The target is a CAP domain-containing protein from Streptomyces.

Target sequence: MVNTERARQGCKPVTVNAKLQAAAQAHSDDMAARNYYEHDTPEGVGPGARMTAAGYHWSTWGENIYKSPKDAQTAMDGWMKSPGHRDNILNCAFKEIGVGINMSANGPWWTQDFGAAS

Starting nanobody, numbered sequentially rather than by an antibody scheme: QLQLVESGGGLVQPGGSLRLSCEASGFTSSIRYIGWYRQAPGKQRELVAFITTRGSTYYADSVKGRFTISRDNAKNTVYLQMNSLRPEDTAIYYCAADARSGYTGTIYWGKGTPVTVSS

Predicted starting complex, target first:
């Protein structure tokens, strides 16, 4: 889904990166476990710091999060309607992606992490 | 523009100590964390430590217990206290910052400060 929208923008496709996947999944799990809906953890640890801690050495990063969509199409539709979230998806500078999903009853929780390696 | 200036590097004997400083200027309110990376000759740049705006810290396993990162918010300065230095800590040390804008961030690098640990 992401690469379909990126192709319409003329961007190269993003590829899955395991470290971004791990960072995104951990964030979705943490939001579910502690019941907060923010890019920053309650300790103030933001997306760039989490990606760095996962061993991903980015030159630029982007993160989209979403609470409640029950499937990927619904999450994607919501992000594409939001200019800030859409800008991440359509940012041609990003080369890699990781997605984390937590299907807990207080969610679901979606995290989409993008990066360009330094 | 965000600028990062490192200082405090030099030559030190094994077992010695150095304190590196990184002073940030410009759009410092956008910074979400400041960290230290190092690059030894012939090796890739590696993360050493970072500290977030709320004081959360991270250390690479190779430096845990020996290095301490701290910040002085009034001076927009981050310090790396390096104790029990070893020859393998020899590298150019770079300060780097995550400058955040909305849902995205960009890394900014200092010019680097060399550290040599040698008899």
């Amino acid at each position: 889904m992401v690469n379909t929208e990126r192709a319409r923008q003329g961007c190269k496709p993003v590829t899955v990166n395991a470290k971004l996947q791990a960072a995104a999944q951990a964030h979705s799990d943490d939001m579910a476990a502690r019941n907060y809906y923010e890019h920053d953890t309650p300790e103030g640890v933001g997306p760039g710091a989490r990606m760095t801690a996962a061993g991903y050495h980015w030159s630029t990063w982007g993160e989209n999060i979403y609470k409640s969509p029950k499937d990927a199409q619904t999450a994607m539709d919501g992000w594409m309607k939001s200019p800030g979230h859409r800008d991440n998806i359509l940012n041609c500078a990003f080369k890699e992606i990781g997605v984390g999903i937590n299907m807990s009853a207080n969610g679901p929780w979606w995290t989409q992490d993008f990066g360009a390696a330094s | 523009q965000l600028q990062l200036v490192e200082s405090g590097g030099g030559l030190v004997q094994p077992g010695g100590s150095l304190r590196l400083s990184c002073e940030a200027s410009g759009f410092t309110s956008s910074i979400r964390y400041i960290g230290w990376y190092r690059q030894a000759p012939g090796k890739q740049r590696e993360l050493v430590a970072f500290i977030t705006t709320r004081g959360s810290t991270y250390y690479a396993d190779s430096v845990k217990g020996r290095f301490t990162i701290s910040r002085d918010n009034a001076k927009n300065t981050v310090y790396l206290q390096m104790n029990s230095l070893r020859p393998e800590d020899t590298a150019i040390y770079y300060c780097a910052a995550d400058a955040r804008s909305g849902y995205t961030g960009t890394i900014y690098w200092g010019k680097g400060t060399p550290v040599t640990v040698s008899s």

Every structure and effect here comes from modeling and rating the interface computationally, not from measurement.

The first variant is S56V/Y103N. In CDR2, S56 hydrogen-bonds to the backbone of target E43. In CDR3, Y103 lies against target H39, G84 and H85, while its backbone bonds to E63 and N88. The binder bearing both mutations is predicted to stick better than the starting design and becomes the best design so far. V56 rests on target V45. N103 loses target H85 but keeps the H39 contact and both backbone bonds, adding hydrogen bonds to N64 and the backbones of E63 and G84. Either the nonpolar contact or the added bonds could explain the gain.

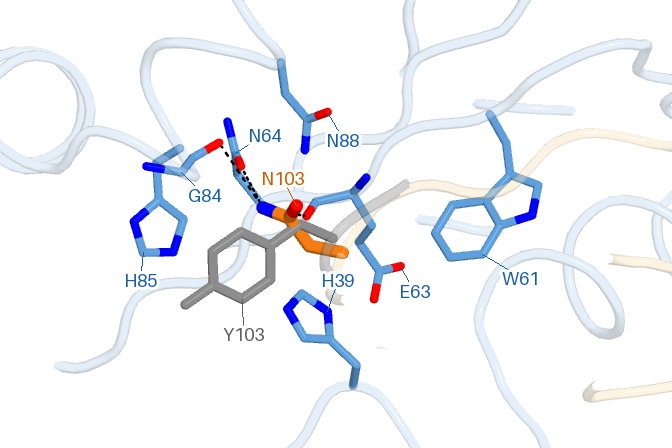
Y103N, with the old side chain gray, the new one orange and target residues, including H39, E63, N64 and G84, blue. Here and below, any dashes link polar atoms that lie close in one sampled model; a bond that most other predictions lack is treated as absent in the text.

V56F enlarges the side chain resting on target V45. In the model, it appears to leave binding unaffected, so valine stays. The ring meets the same residue and finds no new partner.

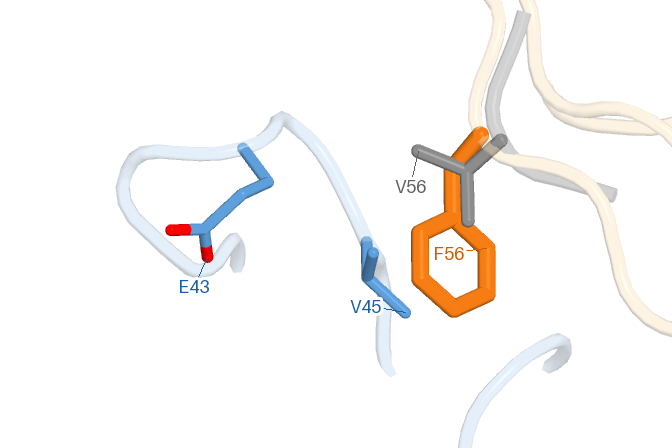
V56F beside target E43 and V45.

D98E lengthens a CDR3 acid that contacts target W58 and W61 and hydrogen-bonds to the latter. The modeled complex appears as stable as with the best design so far, and aspartate stays. Glutamate makes the same contacts, suggesting room for either acid.

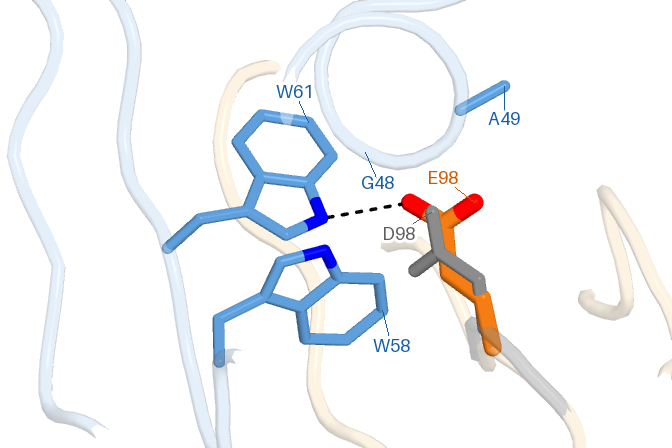
D98E with target W58 and W61.

Y33F removes the hydroxyl from a CDR1 residue that lies against target G48, A49 and W58 and hydrogen-bonds to T52. Predicted association is favored over the best design so far, and the mutation is carried forward. F33 keeps the ring contacts and now packs against target T52. This largely nonpolar patch may not repay the cost of stripping water from a hydroxyl.

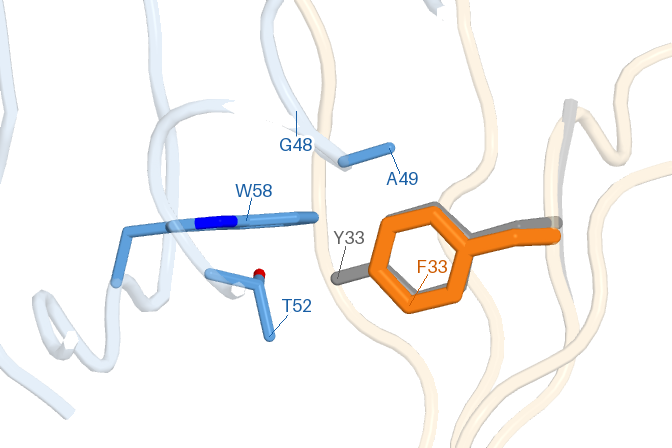
Y33F among target G48, A49, T52 and W58.

T57I changes a CDR2 residue with no lasting target contact. No effect on affinity is expected, and threonine stays. Isoleucine does not engage the target either.

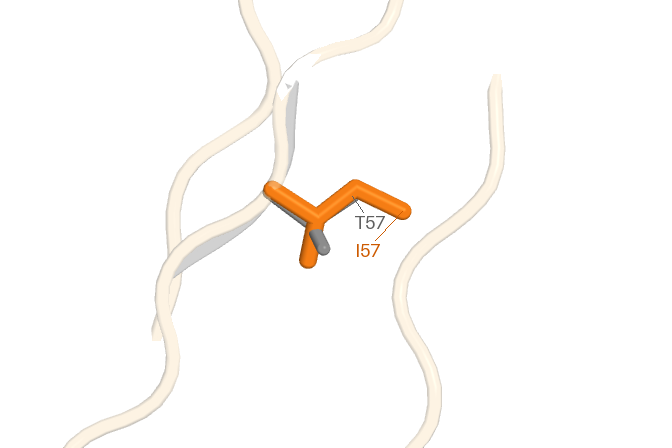
T57I, with no target residue near enough to draw.

N103S/T106I alters two CDR3 residues: N103, with its hydrogen bonds to target E63, N64, G84 and N88, and T106, which only grazes target W58, S59 and T60. This binder is predicted to stick about as well as the best design so far and is not adopted. S103 retains target H39, E63 and N88 but loses N64 and G84, while I106 remains peripheral. Binder T104 also loses its bond to the backbone of target W61. The lost bonds seem to be dispensable or offset.

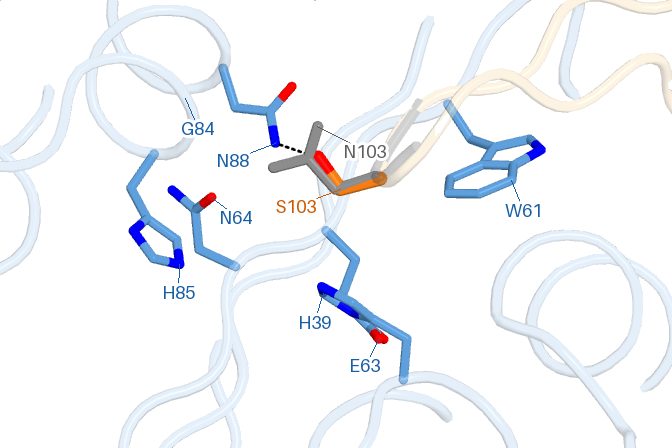
N103S with target H39, E63, N64, G84 and N88.

Y58A removes a CDR2 ring that leans on target A53. The modeled complex appears less stable, so tyrosine stays. Alanine makes no consistent contact, and binder framework residue Y37 loses target H57. A large side chain is probably needed to reach the target helix.

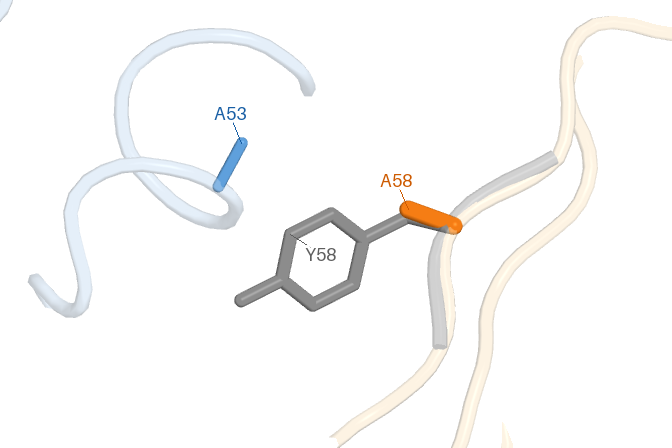
Y58A beside target A53.

F50P replaces a CDR2 ring covering target A49, T52 and A53. Predicted association is strongly disfavored, and the variant is dropped. Proline has no stable contact with the target, and binder Y37 again loses target H57. Besides uncovering the helix, proline may distort the binder's own strand.

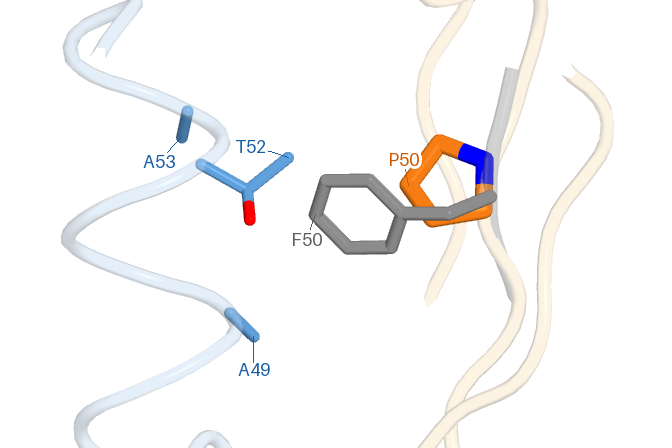
F50P facing target A49, T52 and A53.

G105L/T106R changes the peripheral T106 along with G105, whose backbone hydrogen-bonds to target T60 and W61. The expected effect on affinity is severely detrimental, and neither mutation is kept. The model cannot place the binder reliably. A side chain at 105 may obstruct the close approach of the two backbones, though the arginine could also contribute.

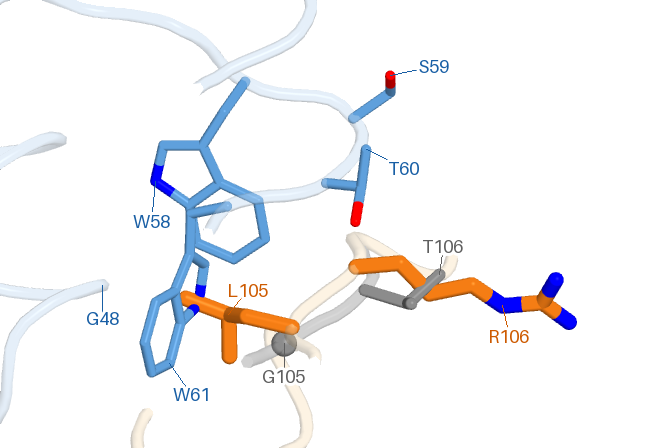
G105L/T106R laid onto the earlier design's pose, near target W58, S59, T60 and W61.

R32Y/D98V changes R32 in CDR1, which has no regular target partner, and the acid that bonds to target W61. The binder is predicted to stick far worse than the best design so far and is set aside. No dependable binding arrangement emerges. Losing the acid's hydrogen bond is a plausible cause, but this pair cannot separate the two mutations.

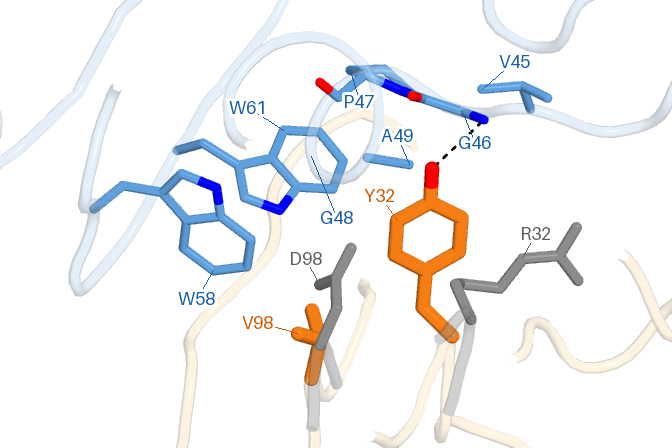
R32Y/D98V with target V45 through A49, W58 and W61.

G102W/T106Q enlarges two CDR3 residues at the margin: G102 brushes target W61, and T106 brushes target W58 through T60. In the model, the pair appears to impair binding and is not kept. W102 reaches target G84, while Q106 makes only glancing contacts. These contacts do not explain the decline, although the loop may depend on glycine's flexibility.

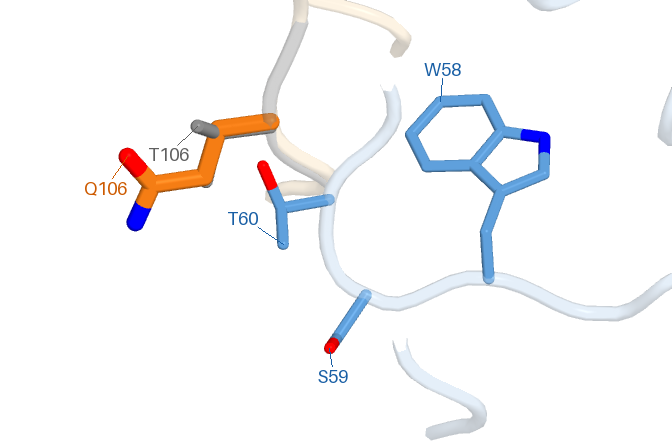
T106Q beside target W58, S59 and T60.

D98L puts a nonpolar side chain of similar shape in place of the acid next to target W58 and W61. The modeled complex appears far less stable, so aspartate stays. The binder's placement becomes uncertain. Given that glutamate is tolerated and the valine-containing pair is not, the position probably needs a hydrogen-bond acceptor, perhaps specifically an acid.

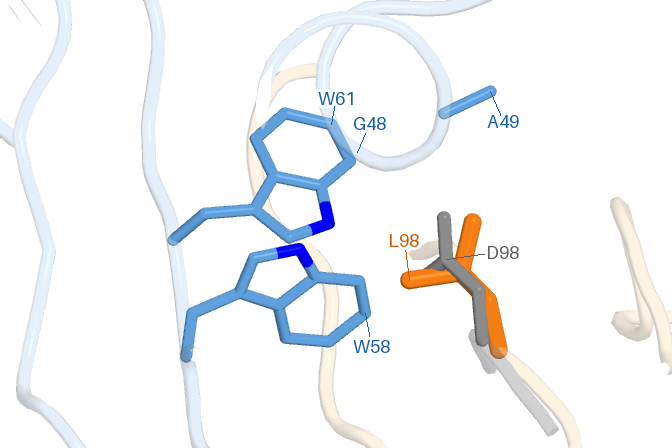
D98L with target W58 and W61.

V56L adds one carbon to the side chain touching target V45. Predicted association is strongly disfavored relative to the best design so far, and valine stays. L56 contacts target E43 instead, binder F50 loses target A53, and binder N103 loses its bond to target G84. Since the larger phenylalanine is tolerated, the likely problem is leucine's shape, which may shift how the binder sits.

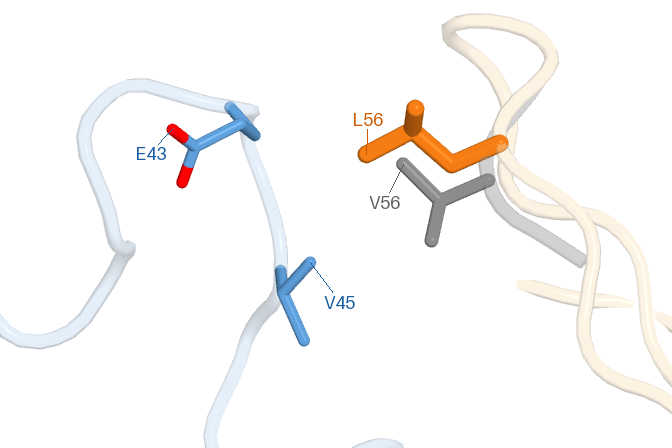
V56L beside target E43 and V45.

N103T shortens the residue that contacts target H39 and bonds to E63, N64, G84 and N88. No change in affinity is expected, and asparagine stays. Like serine, threonine retains target H39, E63 and N88, while binder T104 loses its bond to target W61. This again suggests that asparagine's extra bonds are optional.

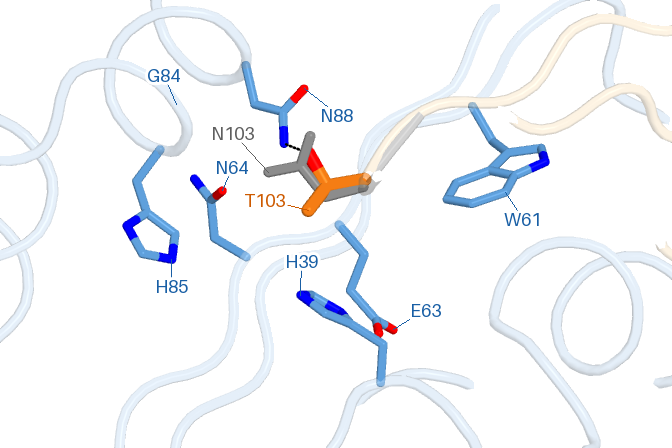
N103T with target H39, E63, N64, G84 and N88.

Y58F/G105E takes the hydroxyl off the ring on target A53 and replaces the glycine bonded to target T60 and W61. This binder is predicted to stick far worse and is discarded. The model settles on no clear pose. Suspicion falls on position 105, since F58 keeps its ring and the other pair replacing G105 fares similarly, but neither variant isolates it.

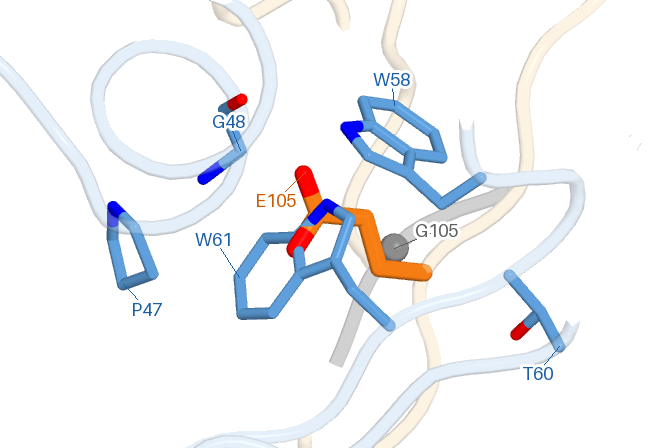
G105E laid onto the earlier design's pose, near target W58, T60 and W61.

I107M changes a CDR3 residue that lies against target W58 and S59 and pairs backbones with S59. In the model, it appears to enhance binding and is carried forward. M107 keeps target W58 and the backbone bond but no longer packs against S59, and binder D98 stops packing against target W61. No new contact explains the gain, though an unbranched, flexible chain may fit the tryptophan more comfortably.

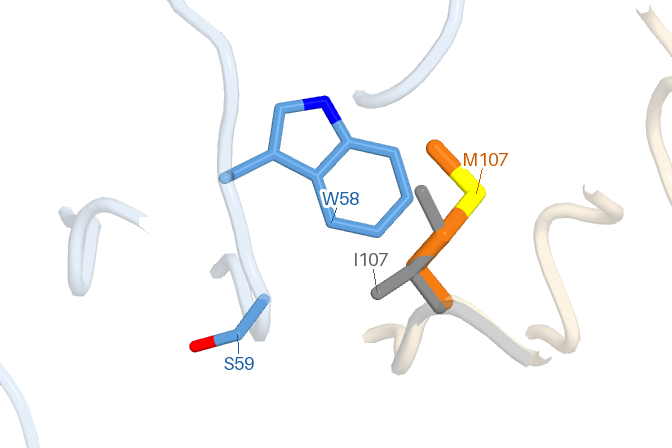
I107M beside target W58 and S59.

F33Y restores the hydroxyl to the ring lying on target G48, A49, T52 and W58. The modeled complex appears less stable than with the best design so far, so phenylalanine stays. Y33 keeps all these contacts and regains the hydrogen bond to target T52, supporting the idea that burying this hydroxyl costs more than its bond returns.

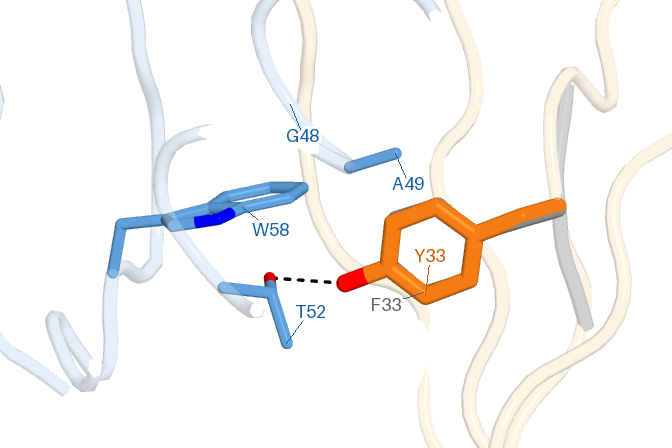
F33Y among target G48, A49, T52 and W58.

M107F puts a ring in place of the methionine on target W58. Predicted association is strongly disfavored, and methionine stays. F107 contacts target W58 and S59 and keeps the backbone bond, while binder N103 gains a bond to the backbone of target E63. The contacts do not account for the drop, but a rigid ring may fit this spot poorly.

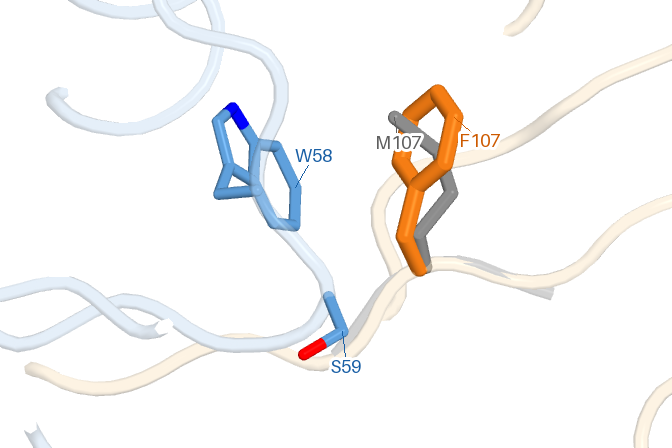
M107F beside target W58 and S59.

R54L replaces a CDR2 arginine resting on target G44. The expected effect on affinity is detrimental, so arginine stays. Leucine only skims target E43 and G44, and may lack both the reach and the positive charge that suit this acidic loop.

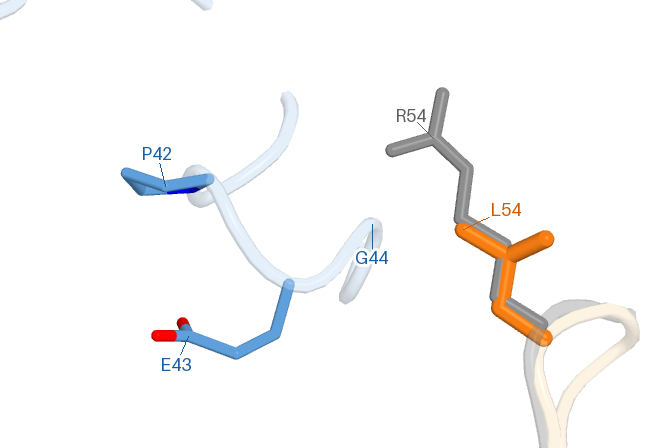
R54L near target P42, E43 and G44.

The best design overall carries Y33F/S56V/Y103N/I107M. It is predicted to bind far better than the starting design, with a confidently modeled interface.

Final sequence: QLQLVESGGGLVQPGGSLRLSCEASGFTSSIRFIGWYRQAPGKQRELVAFITTRGVTYYADSVKGRFTISRDNAKNTVYLQMNSLRPEDTAIYYCAADARSGNTGTMYWGKGTPVTVSS

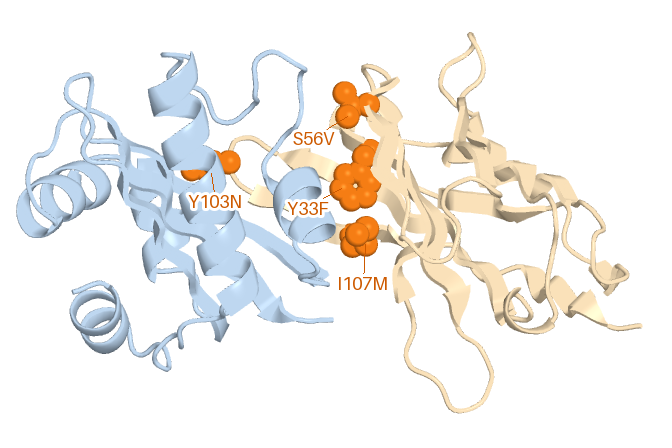
The final complex, with the target pale blue, the binder pale orange and side chains that differ from the start as orange spheres.

The predictions favor a binder that covers the target's helical patch of G48, A49, T52 and A53 with aromatic rings at binder positions 33, 50 and 58, and they prefer phenylalanine to tyrosine at 33. Beside the target's E43 to V45 loop, they favor arginine at 54 and valine or phenylalanine at 56.

Along the target's S59 to E63 strand, the modeled interface relies on backbone hydrogen bonds from binder positions 103, 105 and 107. A small polar residue suits 103, glycine is the safest choice at 105, and methionine does best at 107, against target W58. Either acid at 98 supplies the bond to target W61. Binder R100 forms a salt bridge with target D40, though no variant tests it.

The predictions argue against removing the rings at 50 or 58, placing leucine at 54 or 56, making 98 nonpolar, putting phenylalanine at 107 and, on evidence from paired mutations only, replacing the glycines at 102 or 105.